# A nanobody against a helical face of a WXG100 protein

The starting design is a 124-residue nanobody (VHH) that sets all three CDR loops against the helices of its target, a WXG100 family type VII secretion target from Brachybacterium.

Target sequence: MAFKGMNPEEGREVAQGVTEAGSQILELIDGVTQLVNSVEWVGPDYDAYRDEWNSFLSGPVAELVNGLEAKGKELTQHAEEQDVTSNQG

Starting nanobody: QVQLVESGGGLVQAGDSLTLSCAASGRTDSTYTMGWFRQHPGKEREFVASIRLTIPKTYYADSVKGRFTISRDDVKNMVYLQMNSLKPEDTAVYYCAASKLIVLTSRADDYDYWGQGTQVTVSS

Computed backbone of the complex, before any changes:
């Protein structure tokens, strides 16, 4: 039997998984950032490393996390559309 | 170019509650974390609380955990600090701050934008 469209409940489950992945990534990055902050290192070399670390956080990390959020929202929206379509008959 | 304006400070008695507000305006689309710091007379600013706006999470200094709550209103671009069970040692100038970093941080150097501060005085 051919299935067409999305199963809304499975779609919402996948969307939750995508969002959870973003949260787990941020938890790991939070932890590593705390380690970077705690190192006993003073001077311009550390300042430069911290600037590069902050650029990494504000660029690639933010892009990844925001992208996962956007993909999760897209799946949720598709699941909502399938609920409406199924209920319309 | 984010502007932050704190409000809600004042003189209260020990045990009272007070809510601080922080209005954010300007280019806030790359500001992912907001926080509250406070500065006691003659001391450096110390971390109070932070909130990550993307995949929301909060973090508190041990000295305020359980008494203070940070929250946000995304529609109004507002961040709040609800302060309960206030003590004389909470007396300080409170600053709202915003960071381009997507992580929670207690480091003042990680915050890019700062408000002017609002005075909170707790008398015994």
């Amino acid at each position: 039997m051919a299935f067409k469209g999305m199963n809304p409940e499975e779609g919402r489950e996948v969307a939750q998984g995508v969002t959870e992945a973003g949260s787990q990534i941020l938890e790991l990055i939070d932890g590593v950032t705390q380690l970077v902050n705690s190192v006993e290192w003073v001077g311009p070399d550390y300042d430069a490393y911290r600037d590069e670390w902050n650029s990494f956080l504000s660029g690639p990390v933010a892009e990844l996390v925001n992208g996962l959020e956007a993909k999760g929202k897209e799946l949720t929206q598709h699941a909502e559309e399938q609920d409406v379509t199924s209920n319309q008959g | 170019q984010v502007q932050l304006v704190e409000s809600g400070g004042g003189l209260v008695q020990a045990g009272d509650s007070l809510t601080l507000s922080c209005a954010a305006s300007g280019r806030t689309d790359s500001t992912y974390t907001m926080g509250w710091f406070r500065q006691h007379p003659g001391k450096e600013r110390e971390f109070v609380a932070s909130i990550r706006l993307t995949i929301p999470k909060t973090y508190y200094a041990d000295s305020v955990k359980g008494r203070f709550t940070i929250s946000r209103d995304d529609v109004k671009n507002m961040v709040y600090l609800q302060m309960n069970s206030l003590k004389p040692e909470d007396t300080a100038v409170y600053y709202c701050a915003a960071s381009k970093l997507i992580v929670l941080t207690s480091r003042a150097d990680d915050y890019d934008y700062w408000g002017q501060g609002t005075q909170v005085t707790v008398s015994s």

All structures and outcomes here are computed predictions, not measurements, and real binding may differ. Residues are numbered sequentially along each chain, not by an antibody scheme.

In CDR1, Y32 rests on target A62 and hydrogen-bonds to target N66. In CDR2, R52 lies against target L26 and forms a salt bridge with target D30, while I55 covers target G22, S23, L26 and V65. CDR3 lays L101, I102 and V103 across a largely nonpolar patch that includes target L26, L57, A62 and V65. Farther along that loop, R107 sits near target N37 and R50, and D110 makes polar contacts with target R50 and N54.

Each variant is compared with its parent, the best design so far, and only an improvement is carried forward.

## CDR3 and CDR2 on the central patch

With I102P, interaction with the target is predicted to be favoured. In CDR3, isoleucine touches target L26, A62 and V65, whereas proline meets target L57, V61 and A62. Binder Y32, T54 and L101 also gain packing, so the ring's restriction of the backbone may seat the loops better. This variant becomes the parent.

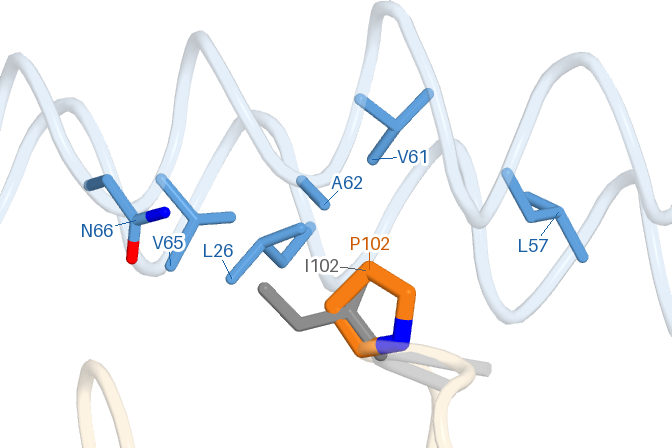
I102P, with the old side chain gray, the new one orange, and target residues including L26, L57, V61 and A62 blue. In every panel, a dashed line is a polar contact in that particular model; the text follows the consensus of the predictions, so the two can differ.

The T54V variant's engagement with the target likely remains steady. Replacing a hydroxyl with a methyl in CDR2 keeps the contact with target V65 and trades target E69 for N66, apparently an even exchange. The parent keeps threonine.

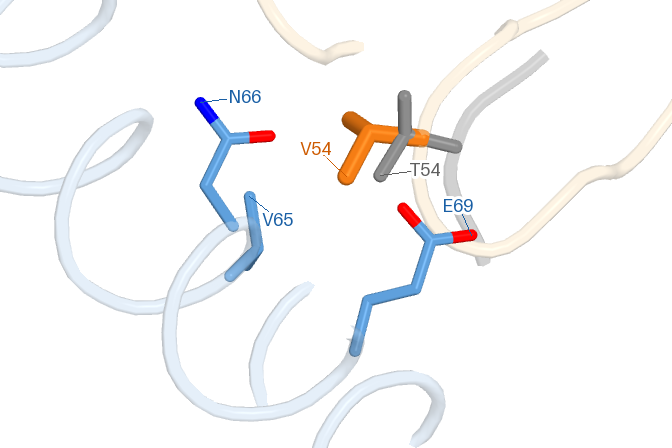
T54V beside target V65, N66 and E69.

Predicted binding after V103W is far worse than the parent's. This CDR3 valine rests on target L57, and with tryptophan the nanobody cannot be placed reliably. A broad, rigid ring may not fit here, though there are no dependable contacts to confirm it.

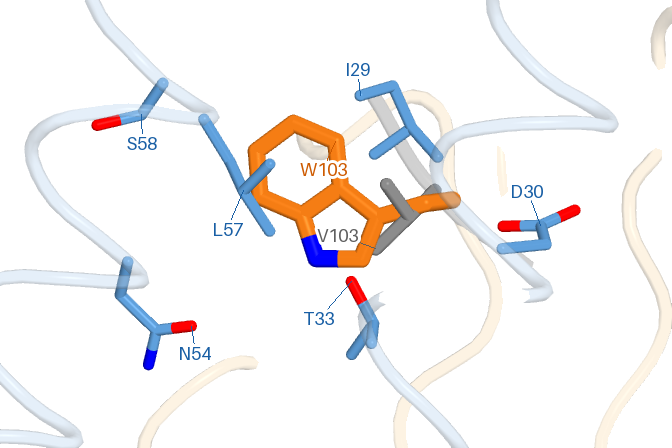
V103W among target I29, D30, T33 and L57.

The computed effect of R52F is unfavourable for binding. In CDR2, arginine offers a hydrocarbon stem to target L26 and a positive tip to target D30. Phenylalanine has no charge, and leaving that aspartate unpartnered may be the cost, but the variant's position is too uncertain to tell.

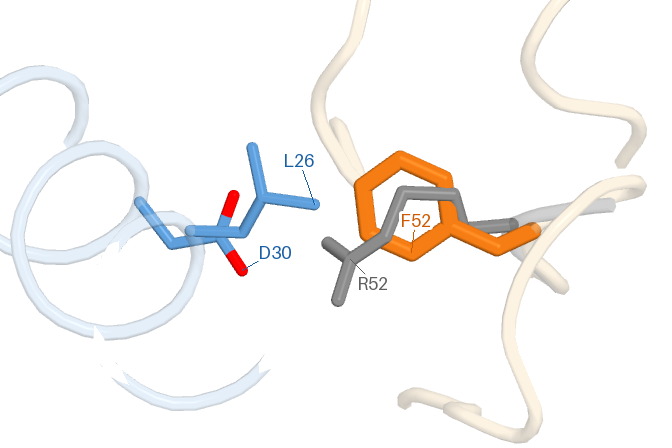
R52F, laid onto the parent's pose, with target L26 and D30.

P102V yields a looser binder in the prediction. Valine keeps target V61 and A62 but touches target L26 in place of L57. Although binder V103 gains target D30, binder L104 loses its backbone hydrogen bond to that residue, and binder Y32 and L101 lose some packing. This supports the idea that proline organises the surrounding interface.

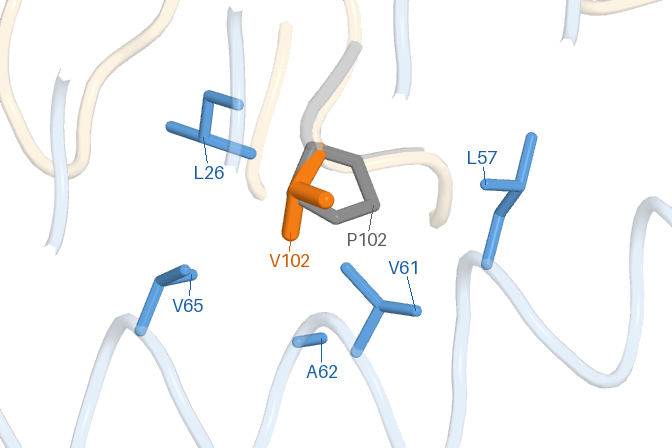
P102V facing target L26, L57, V61, A62 and V65.

## The flanks of the patch

I55S is expected to lower affinity for the target. The CDR2 isoleucine spans target G22, S23, L26 and V65, while serine reaches only target S23, with a hydrogen bond. Packing elsewhere shifts both ways. A small polar group probably cannot repay the lost nonpolar cover.

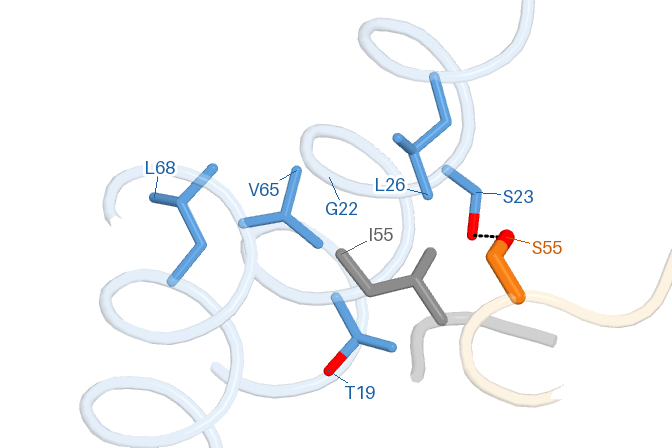
I55S near target G22, S23, L26 and V65.

With R107E, interaction with the target is predicted to be disfavoured. The CDR3 arginine packs against target R50 despite their like charges, so reversing its charge looks attractive. Yet glutamate finds no lasting contact, and binder L101 lets go of target S58. The substitution seems to surrender packing without earning a salt bridge.

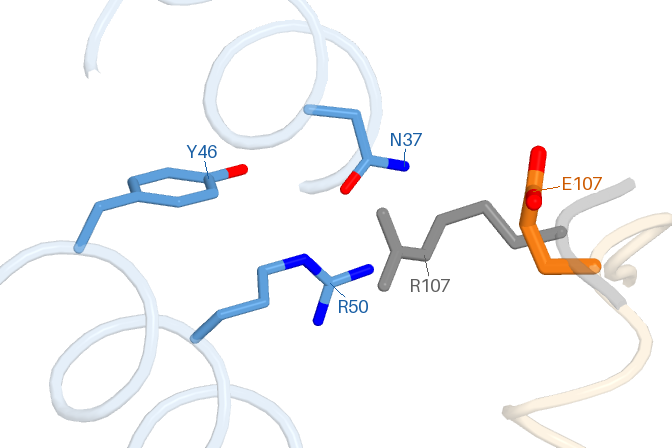
R107E with target N37, Y46 and R50.

The K100R variant's modelled engagement with the target holds about level. Both side chains only graze target S58 from CDR3, and both are long, flexible and positive, which may be why little changes. Lysine stays.

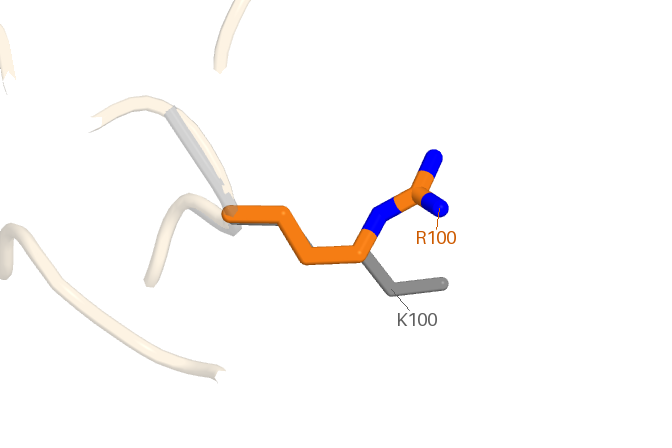
K100R, with no target residue close enough to be drawn.

## Around target E27 and L57

Predicted binding after K57P and P102V together is far worse than the parent's. Binder K57, in CDR2, forms a salt bridge with target E27, and binder P102 sits on target L57, V61 and A62. The variant has no trustworthy placement. P102V is already unfavourable alone, and removing the lysine's charge while constraining its backbone plausibly adds to the damage.

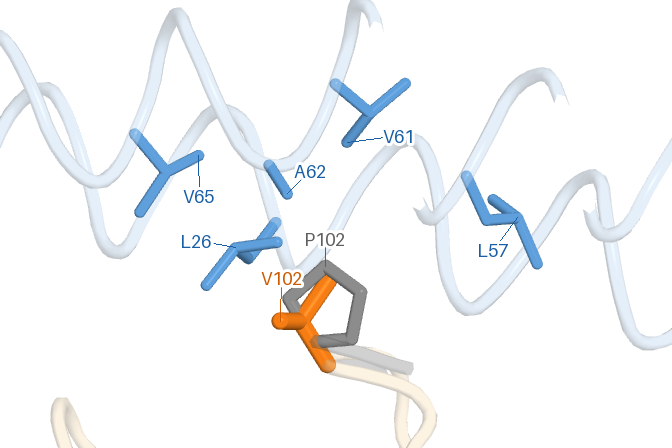
The P102V substitution with target L26, L57, V61, A62 and V65.

For L101P, the computed effect on binding is unfavourable. Leucine stretches from CDR3 across target N54, L57 and S58, and where the variant sits is unclear. Proline may lack the reach or bend the loop awkwardly, even though it suits the neighbouring position.

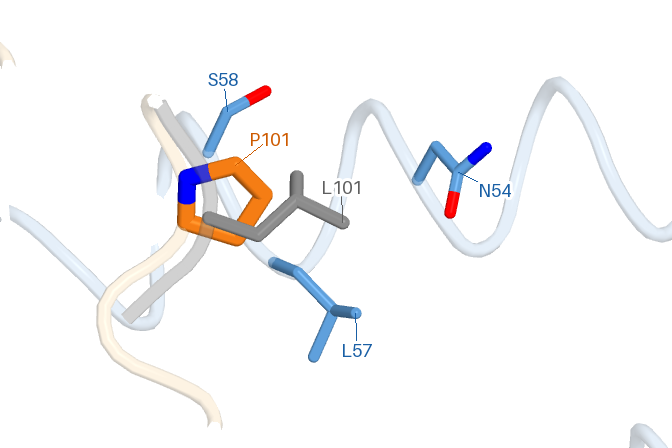
L101P beside target N54, L57 and S58.

T54A and K57N together yield a binder predicted to match the parent. Alanine only brushes target V65 and E69, where threonine packs, and asparagine replaces the salt bridge to target E27 with a hydrogen bond. In CDR1, Y32 loses target A62 and N66, while binder S30 hydrogen-bonds to target N66 and E69 and binder T31 meets target A62. Gains and losses may cancel, and neither substitution is kept.

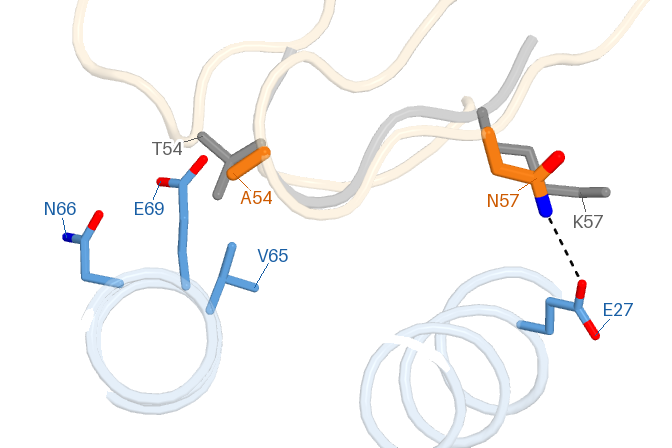
T54A and K57N with target E27, V65, N66 and E69.

## Along the target helix from T19 to T33

V103R is expected to raise affinity for the target. Valine's contact with target L57 gives way to a salt bridge with target D30 and packing on target T33. Binder I55 gains target T19 and E69, including a backbone hydrogen bond to the latter, while binder R52 loses its own bridge to target D30 and binder Y32 releases target N66. Unlike tryptophan, arginine is slender, flexible and charged, which probably suits this acidic border of the patch. The parent now carries I102P and V103R.

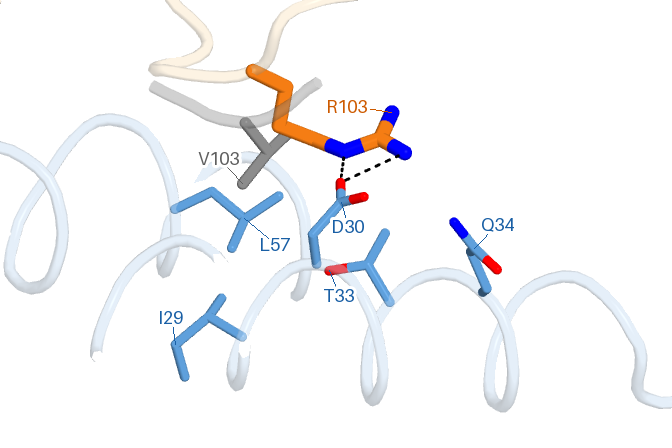
V103R among target I29, D30, T33, Q34 and L57.

With I55L, interaction with the target is predicted to be disfavoured. Leucine retains target T19, G22 and E69 and adds target V65, but loses target S23 and L26. Binder T54 also gains packing on target E69. Since serine falls short here too, isoleucine's shape seems to matter along with its hydrophobicity.

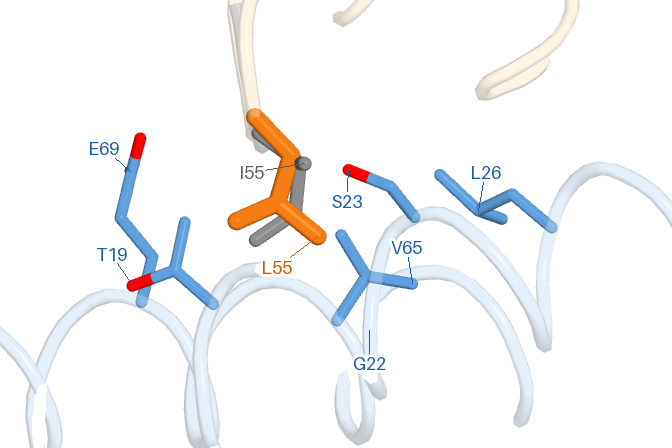
I55L near target T19, G22, S23, L26, V65 and E69.

## Along the target helix from S58 to E69

With Y32E and T54V together, modelled engagement with the target intensifies. Glutamate keeps tyrosine's contact with target A62 and restores a hydrogen bond to target N66, whose amide can donate to a carboxylate. Valine trades threonine's hydrogen bond to target E69 for packing on target V65 and N66, and binder I55 loses target T19 and L26. T54V alone is neutral in an earlier parent, which hints at a role for Y32E, but neither is isolated in this background. Both are carried forward.

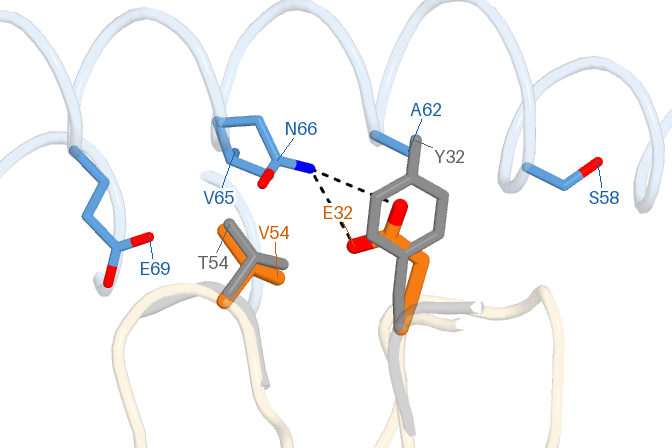
Y32E and T54V with target S58, A62, V65, N66 and E69.

Predicted binding after K100H is far worse than the parent's. Histidine settles against target S58, which lysine only skims, and binder V54 gains target E69, so the contacts do not explain the drop. Because arginine is tolerated in an earlier parent, a flexible positive side chain may matter for the loop's shape or for attraction to this acidic target.

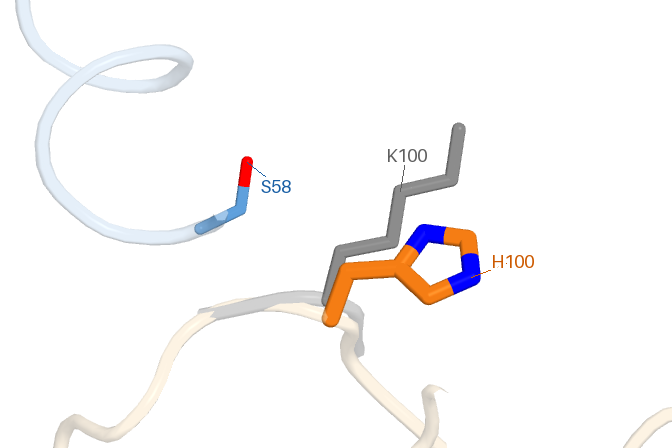
K100H beside target S58.

The computed effect of V54T with P102I, both returns to starting residues, is strongly unfavourable. Threonine keeps target V65 and N66, adding a hydrogen bond to the latter and contact with target E69. Isoleucine keeps target L26 and A62 and gains target V61 and V65, but loses target L57. Earlier variants make the loss of proline the likelier cause, although this pair cannot separate the two effects.

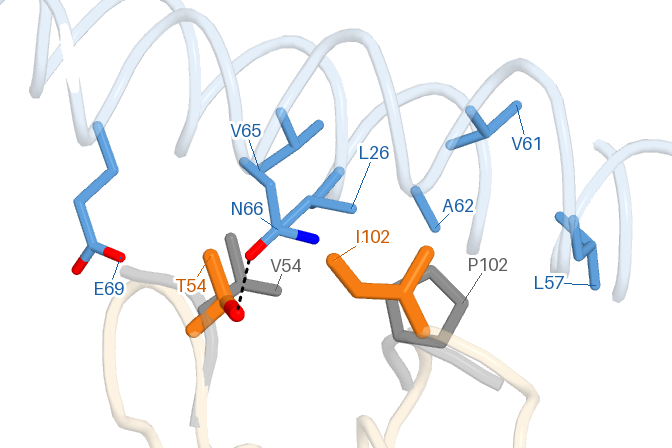
V54T and P102I with target L26, L57, V61, A62, V65, N66 and E69.

V54I and P56Q together yield a much looser binder in the prediction. In the parent's CDR2, valine packs against target V65 and N66, and proline lies just within reach of target E69. The variant finds no convincing position. Crowding by isoleucine or loss of proline's backbone restraint could each contribute.

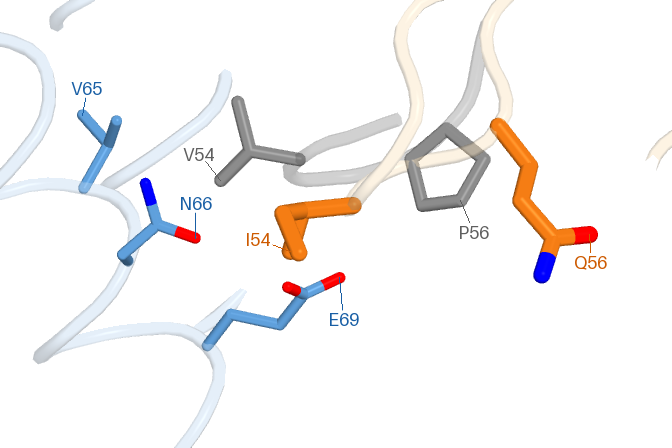
V54I and P56Q, laid onto the parent's pose, with target V65, N66 and E69.

## The whole interface

The best design overall carries Y32E, T54V, I102P and V103R. It is predicted to bind far better than the starting nanobody, with moderate confidence in the modelled interface.

Final nanobody: QVQLVESGGGLVQAGDSLTLSCAASGRTDSTETMGWFRQHPGKEREFVASIRLVIPKTYYADSVKGRFTISRDDVKNMVYLQMNSLKPEDTAVYYCAASKLPRLTSRADDYDYWGQGTQVTVSS

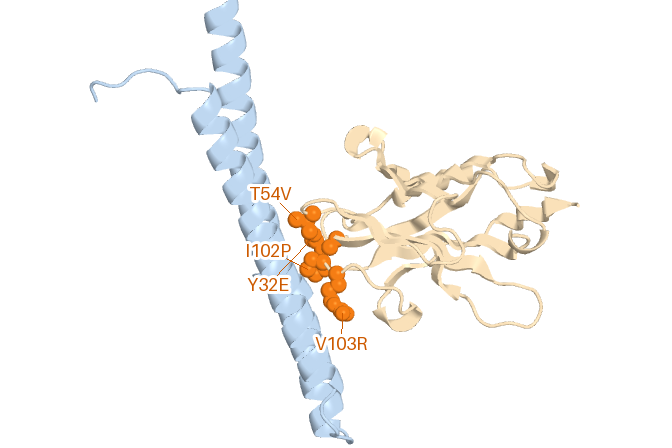
The final complex, with the target pale blue, the binder pale orange, and side chains that differ from the start as orange spheres.

The predictions favour a binder that covers the target's nonpolar patch and supplies polar partners around it. In CDR3, that means leucine at 101 on target N54 and L57, proline at 102 on target L26, L57 and A62, and arginine at 103 paired with target D30. In CDR2, they favour arginine at 52 on target L26 and isoleucine at 55 over target G22 and S23. Binder K57 pairs with target E27, though asparagine is tolerated there alongside T54A. Binder E32 and V54 are favoured as a pair against target A62, V65 and N66.

On the binder, the predictions argue against aromatic rings at 52 and 103, histidine at 100, serine or leucine at 55, valine or isoleucine at 102, and glutamate at 107. They also disfavour proline at 101, K57P combined with P102V, and V54I combined with P56Q. Added contacts alone are a poor guide here, and side-chain shape, charge and loop geometry appear to matter more.